# Tuning a minibinder against an AsnC family regulator

A tyrosine on a helix, able to offer both an aromatic ring and a hydrogen bond, is the landmark of this binding site. It belongs to the target, an AsnC family transcriptional regulator from Actinomycetes.

Target sequence: MSRLDRTDARLLLALCDAPRATGVQLATLLGMARNTVQARMSRWEEQRVLAPVDRCVSPRDLGYPLQAFVTAVVDQHRLEDVIEHLRDIAEVVEVVGISGAADLHIGVVAVDADDLYRVAGLILAVPGIERTTVSVAMRDAIPYRTRPLLERIAEEH

Starting 64-residue minibinder: METIKVVKFYEGGNLYTFFLKTDKKGNIKGLTIEGRKTKKKEEDEESKKTFKEFLKAFDEQFKQ

Co-folded model of the target and the binder:
């Protein structure tokens, strides 16, 4: 899979600033041929460059304003079964295998702390999870973003 | 200086340890919940009550 280049980054940055822009509007804005823009956008779709839209929906707007991060120690013989059980918990928004003292990083969302306790219990109940540490996110200091990397690529060469 | 309040209790076959971090003004700066499975089933109603107070205090501040 080819890396995104300077042209891709310029188009994606323009789309960040105008999320409803059409390929035609992007071509006009950036002084590019329509065919070039359309070819780039088609390649993004084919190679699944852009994540599905649910990655962009804020849990707060879904009624889950509390965020927490869980690290879990798991029985390695059950790791895949643990992941499958976690997939069934709606409040689990991501699971990442990590190195170190714990085996999984689990992103969770909840309505409030009482609800977070309920979710923490659901996670701990998964067969194969031995220990958990739930840390509440007290502020969203730097939200997830890739814009600085896009800007870097757009300025290269 | 920050203060950390700790409570442990058993529920549903699990041992929970709660840490509530506060600053000198009483503002809650953090909440951590450690959990592990256990066969120990001894419950402590006073500790569970304290835990519920921690959750309630957090939720009151969080919603402001």
């Amino acid at each position: 899979m080819s890396r995104l280049d300077r042209t891709d980054a310029r188009l994606l940055l323009a789309l960040c600033d105008a999320p409803r822009a059409t390929g035609v509007q992007l071509a006009t804005l950036l002084g590019m041929a329509r065919n070039t823009v359309q070819a780039r956008m088609s390649r993004w779709e084919e190679q699944r460059v852009l994540a599905p839209v649910d990655r962009c929906v804020s849990p707060r707007d879904l009624g889950y304003p509390l965020q927490a991060f869980v690290t879990a120690v798991v029985d390695q013989h059950r790791l895949e079964d643990v992941i499958e059980h976690l997939r069934d918990i709606a409040e689990v928004v991501e699971v990442v295998g990590i190195s170190g003292a714990a085996d999984l990083h689990i992103g969770v969302v909840a309505v409030d702390a009482d609800d977070l306790y309920r979710v923490a219990g659901l996670i701990l109940a998964v067969p194969g999870i031995e220990r958990t540490t739930v840390s509440v996110a007290m502020r969203d200091a730097i939200p997830y973003r890739t814009r600085p990397l896009l800007e870097r690529i757009a300025e290269e060469h | 200086m920050e203060t950390i309040k700790v409570v442990k209790f058993y529920e549903g076959g699990n041992l929970y340890t709660f840490f509530l971090k506060t600053d000198k003004k009483g503002n809650i700066k953090g909440l951590t919940i450690e959990g592990r499975k256990t066969k120990k089933k001894e419950e402590d109603e006073e500790s569970k009550k304290t835990f519920k107070e921690f959750l309630k205090a957090f939720d009151e501040q969080f919603k402001q």

In the starting model, that tyrosine, Tyr117, was surrounded by the binder's Phe9, Glu11, Tyr16, Phe18 and Phe51. The binder's third strand paired with the target strand running from Thr132 to Val136, while its helix lay across target residues Asp112, Ala113 and Asp114.

All structures and binding effects here were computed, not measured, with each verdict resting on a prediction model's assessment of the interface. At each step, a script made substitutions in the parent, the best design up to that point.

## Step 1: G35Q

The predicted verdict on G35Q was that binding worsened. Gly35, in the binder's third strand, made a backbone hydrogen bond with target Thr132. Glutamine kept it, added hydrogen bonds to Thr132 and the Ala120 backbone, and leaned against target Ala120 and Leu124. However, binder Tyr16 lost its contact with Leu124, suggesting that the new side chain intruded on existing packing. The starting design remained the parent.

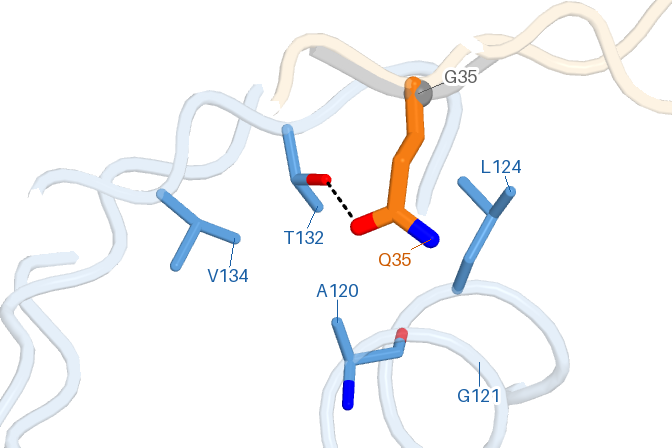
G35Q, with the old residue in gray, the new one in orange and target residues, including Ala120, Leu124 and Thr132, in blue. In every panel, a dashed line is a polar contact in that particular model; only those that persist from model to model count as bonds in the text.

## Step 2: K48F+K56R

K48F+K56R gave a better predicted binder and became the parent. Neither lysine, both in the binder's helix, had made steady contact with the target. Phe48 now grazed target Tyr117, while Arg56 still had no steady partner. An extra ring near the tyrosine may have helped, but such slight contact explains little, and neither substitution was tested alone.

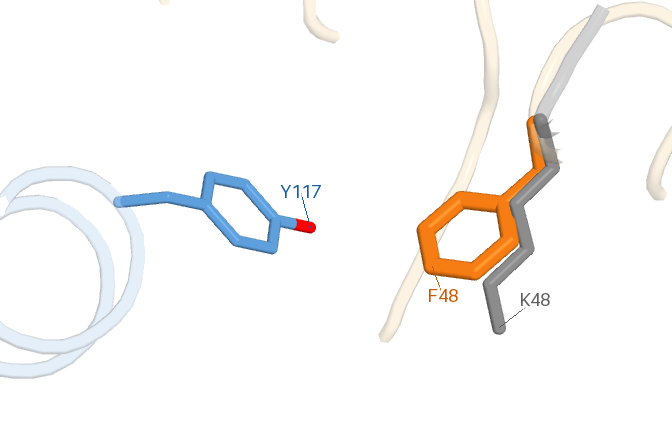
K48F beside target Tyr117.

## Step 3: E11Y+L31M

E11Y+L31M had essentially no computed effect on binding, so the parent stayed. In the binder's first strand, Tyr11 gave up glutamate's hydrogen bond to target Tyr117 and only brushed it. In the third, Met31 preserved leucine's backbone pairing and packing with target Val136. Some other contacts faded, including binder Phe9's with Tyr117, so the contacts leave the even result unexplained.

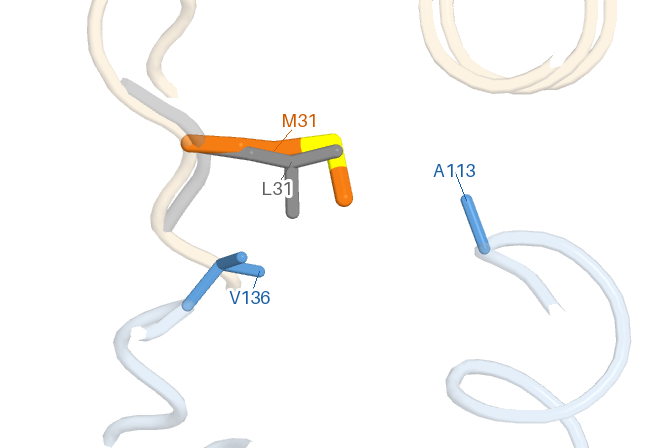
L31M near target Ala113 and Val136.

## Step 4: D59A

With D59A, the modelled complex seemed far more loosely bound, and the substitution was dropped. Asp59, in the binder's helix, had hydrogen bonded to the backbone of target Ala113 and Asp114, despite the like charge of nearby Asp112. Alanine made no steady contact, and binder Lys63 lost its salt bridge to Asp112. Carboxylates suit the exposed backbone NH groups at the start of a helix, so Asp59 plausibly capped the target's helix.

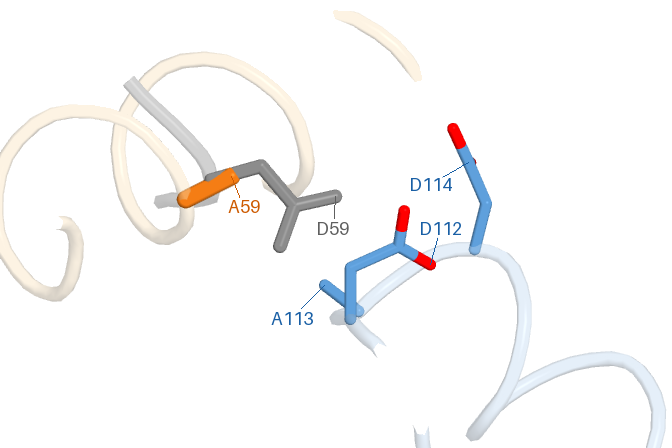
D59A with target Asp112, Ala113 and Asp114.

## Step 5: I28L

I28L was predicted to disfavor complex formation and was not kept. At this binder loop position, isoleucine and leucine alike only skimmed target Met138. The two differ in branching, which might affect the loop's shape, but the contacts did not explain the decline.

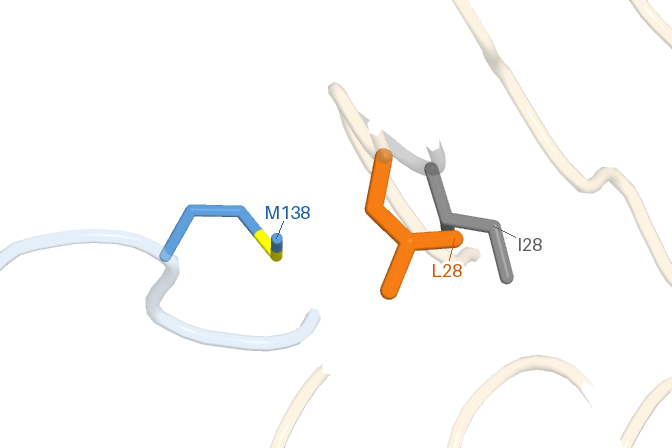
I28L next to target Met138.

## Step 6: F9Y

Carrying F9Y, the binder was expected to attach less firmly, so Phe9 stayed. This first-strand ring had rested against target Tyr117, whereas tyrosine hardly reached it. Binder Phe18 picked up contact with Tyr117, but the salt bridge from Lys63 to target Asp112 disappeared. The added hydroxyl may have fitted poorly among the clustered rings.

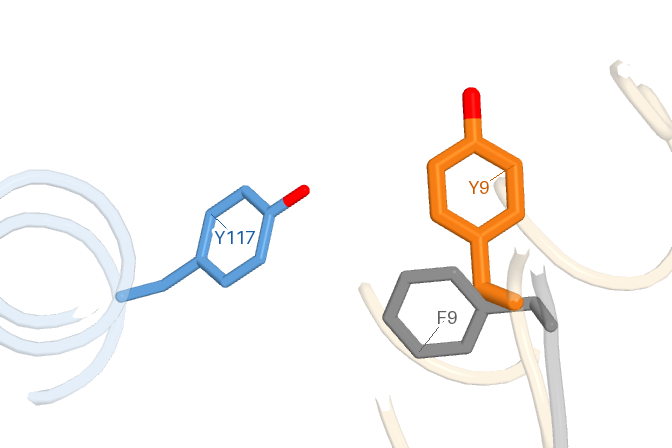
F9Y alongside target Tyr117.

## Step 7: I33Q+R36M

The computed verdict on I33Q+R36M was that binding worsened greatly, and the pair was discarded. Both sat in the binder's third strand. Gln33 kept the backbone bond to target Val134, but its side chain met Tyr117 instead, while Met36 lay against target Arg131 as arginine had. Binder Tyr16 lost Tyr117, and Asp59 lost its bond to the target's Asp114 backbone. A polar amide among hydrophobic neighbors is a plausible cause, though R36M may have contributed.

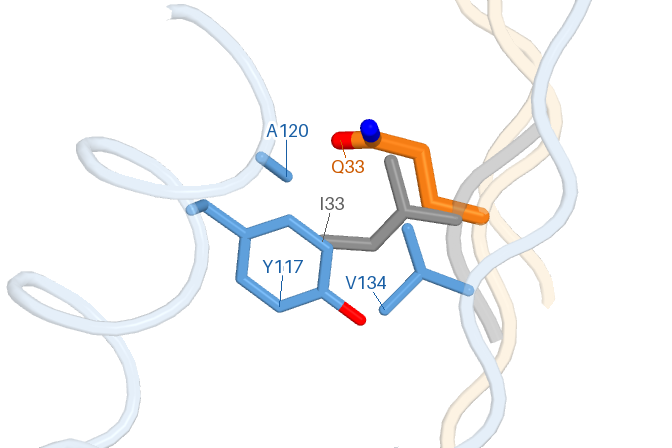
I33Q among target Tyr117, Ala120 and Val134.

## Step 8: D59Y

D59Y made a far worse predicted binder and was rejected. The binder could no longer be placed on the target with confidence, so no new contacts could be read. A bulky ring on the binder's helix probably could not replace aspartate's compact bonds to the backbone of target Ala113 and Asp114.

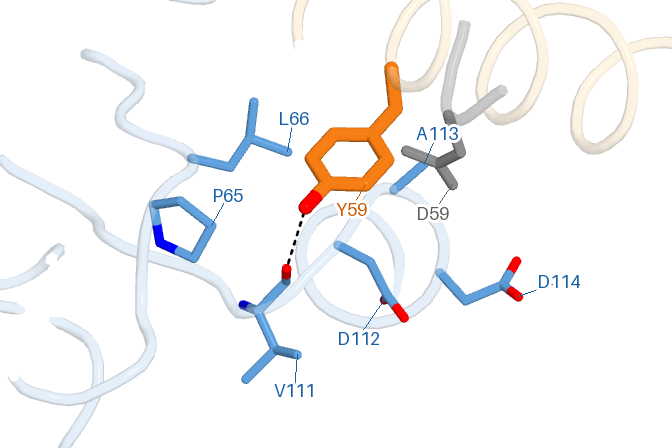
D59Y with target residues including Asp112, Ala113 and Asp114.

## Step 9: G35Y+D59R

G35Y+D59R was computed to be strongly unfavorable for binding, and the parent stood. No reliable arrangement of the complex emerged. Tyrosine may have crowded the binder's strand where it paired with target Thr132, while arginine removed the helix-capping carboxylate, however attractive a positive charge might look near target Asp112. Their effects could not be separated.

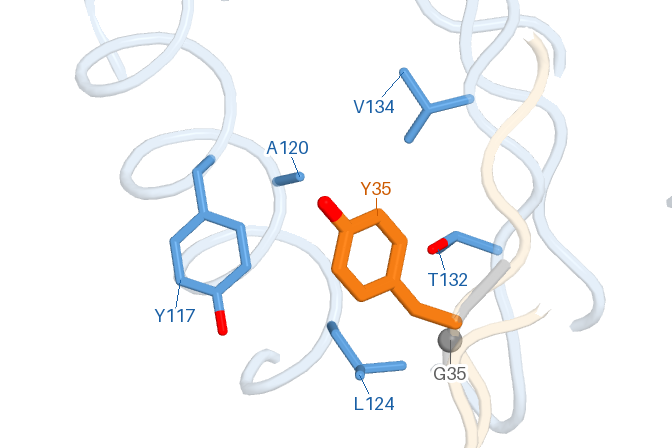
G35Y with target residues including Ala120, Leu124 and Thr132.

## Step 10: L31P

With L31P, the predicted complex seemed much more loosely bound, so Leu31 was retained. The binder's position became uncertain. Leucine had both nestled against target Val136 and paired with its backbone. Proline lacks a backbone NH and fits strands poorly, so it probably disrupted this end of the pairing.

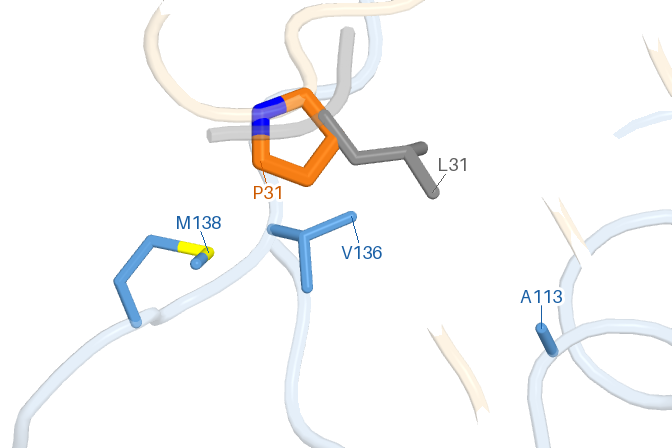
L31P with target Ala113, Val136 and Met138.

## Step 11: L55I+D59S

L55I+D59S was predicted to strongly disfavor complex formation and was set aside. On the binder's helix, Ile55 kept contact with target Ala113 but traded Tyr117 for Asp114. Ser59 only grazed target Asp112 and Ala113, without aspartate's backbone hydrogen bonds, and binder Lys63 lost its salt bridge. This echoed D59A, although isoleucine, less suited to helices than leucine, may share the blame.

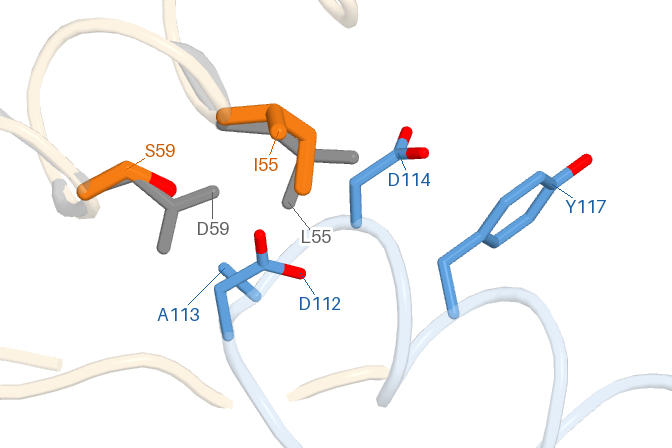
L55I+D59S near target Asp112, Ala113, Asp114 and Tyr117.

## Step 12: E11D

Carrying E11D, the binder was expected to attach more firmly, and this design became the parent. Asp11 kept the first strand's hydrogen bond to target Tyr117, while binder Ile33 lost its side-chain contact with target Val134. A shorter, less flexible acid may form the same bond at lower cost, but no new contact accounted for the gain.

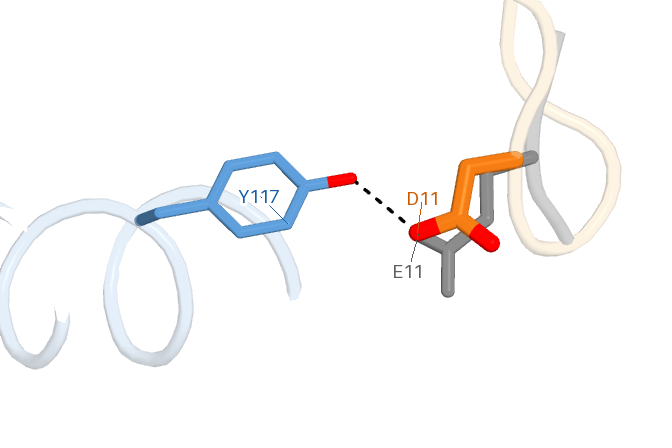
E11D beside target Tyr117.

## Step 13: K29Q+G35Q

For K29Q+G35Q, the predicted verdict was much weaker binding, and neither was carried forward. In the binder's third strand, position 29 only brushed target Met138 before and after. Gln35 again reached target Ala120 and Leu124 as binder Tyr16 lost Leu124, and Lys63 also let go of target Asp112. The pattern resembled step 1, though K29Q's share was unknown.

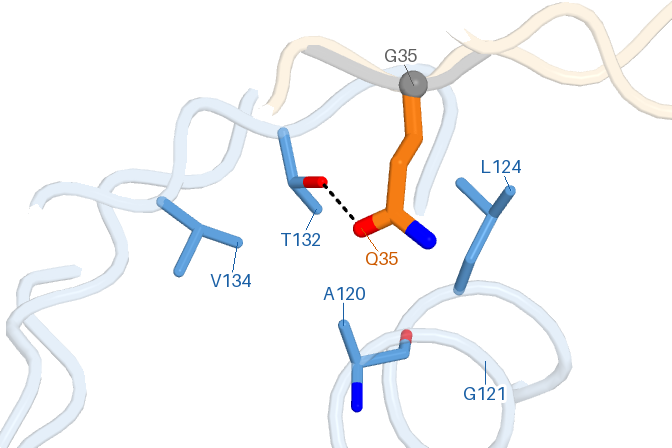
G35Q near target Ala120, Leu124 and Thr132.

## Step 14: G35Q

G35Q alone gave a far worse predicted binder than the current parent, so glycine stayed. Glutamine made the same added contacts as before, but binder Tyr16, Glu34 and Lys37 lost their packing against target Leu124, Thr133 and Ala125, respectively. A large drop therefore did not require K29Q. Local gains apparently came at the expense of the neighbors' fit.

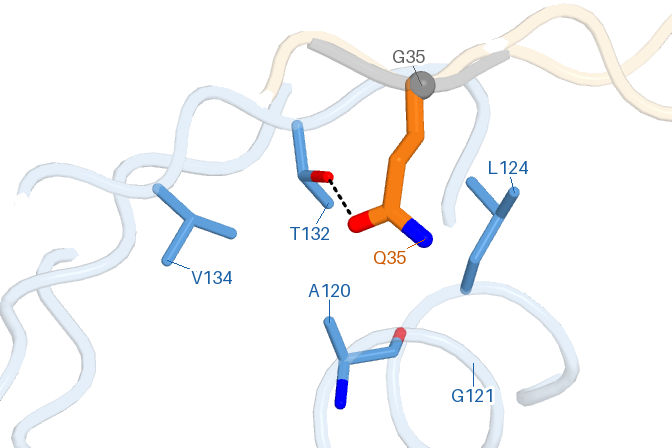
G35Q with target Ala120, Gly121, Leu124, Thr132 and Val134.

## Step 15: K52M

K52M was strongly unfavorable for modelled binding and was dropped. Lys52, on the binder's helix, had formed a salt bridge with target Asp114. Methionine, similar in length but uncharged, found no steady partner, and binder Phe58 lost contact with target Val136. The charge pair probably helped hold the helix in position.

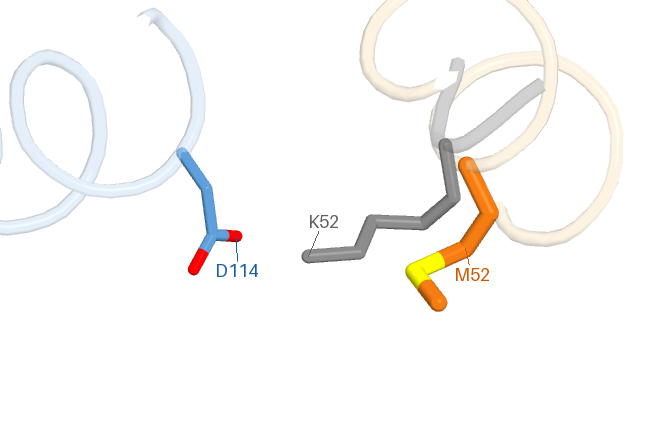
K52M next to target Asp114.

## Step 16: G12D+G35Q

With G12D+G35Q, the computed complex seemed far more loosely bound, leaving the parent in place. Binder loop position 12 had no steady target contact in either form. Gln35 repeated its contacts around target Ala120, while binder Tyr16 and Lys37 again lost target Leu124 and Ala125. G35Q had produced a large drop by itself, so little could be learned about Asp12.

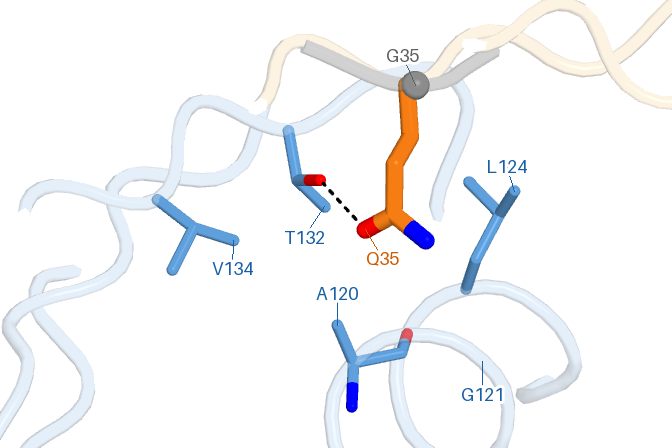
G35Q among target residues including Ala120, Leu124 and Thr132.

## Step 17: T32I+K52M

T32I+K52M was expected to greatly disfavor complex formation and was not adopted. Ile32, like threonine before it in the binder's third strand, made only glancing contact with target Thr133, Val134 and Ser135. Met52 brushed target Asp114 but could not form the salt bridge. Given step 15, that loss was probably enough to explain the result.

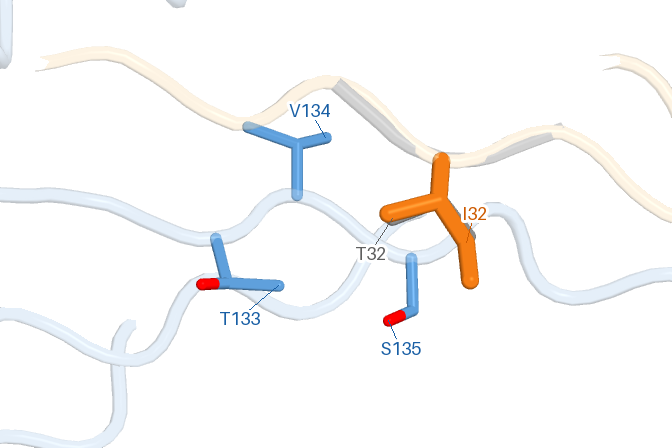
T32I beside target Thr133, Val134 and Ser135.

## Step 18: L31H+F62S

Carrying L31H+F62S, the binder was predicted to attach much less firmly, and the parent was kept. His31 preserved both the strand pairing and the packing with target Val136. Late in the binder's helix, Ser62 lost phenylalanine's contacts with target Pro65 and Leu66, and neighboring Lys63 lost target Asp112. Losing that hydrophobic patch seems the likelier cause, though neither substitution was isolated.

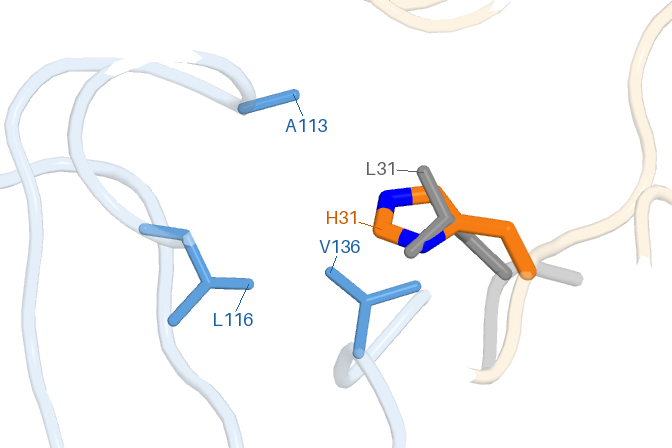
L31H near target Ala113, Leu116 and Val136.

## The final design

The best design came from step 12 and carried E11D+K48F+K56R. It was predicted to bind far better than the start, with a confidently modelled interface.

Final sequence: METIKVVKFYDGGNLYTFFLKTDKKGNIKGLTIEGRKTKKKEEDEESFKTFKEFLRAFDEQFKQ

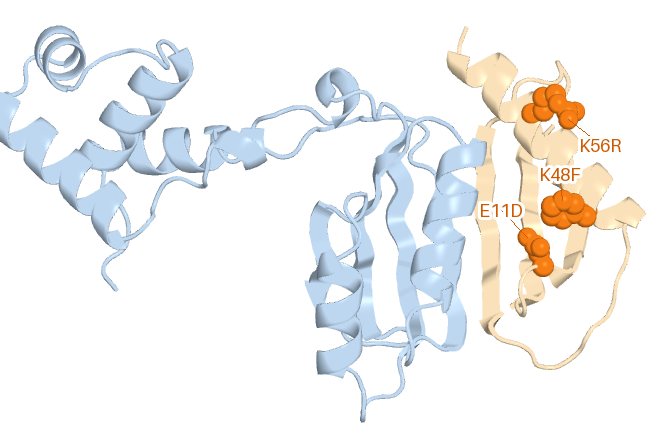
The whole final complex, with the target in pale blue, the binder in pale orange and the side chains changed by E11D+K48F+K56R as orange spheres.

## What this target wants from a binder

The predictions favor a strand that pairs with the target's own, through binder positions 31, 33 and 35 opposite target Val136, Val134 and Thr132. Leucine suited position 31, where methionine seemed tolerable alongside E11Y. Isoleucine was retained at 33, and glycine fared best at 35.

On the binder's helix, they favor aspartate at 59 to bond with the backbone of target Ala113 and Asp114, and lysine at 52 to pair with Asp114. Binder Lys63 added a salt bridge to target Asp112, while Phe58 and Phe62 covered the hydrophobic surface around target Leu66. Around target Tyr117, the preferred binder offered the rings of Phe9, Tyr16 and Phe51, plus a short acid at 11. Phe48 and Arg56 were supported only as a pair.

The predictions argue against replacing binder Asp59, removing the charge at 52, or putting proline at 31, tyrosine at 9 or leucine at 28. Polar residues at 33 and 62 look risky too, though they were tried only in combinations. Larger side chains at 35 were disfavored even when they added contacts of their own.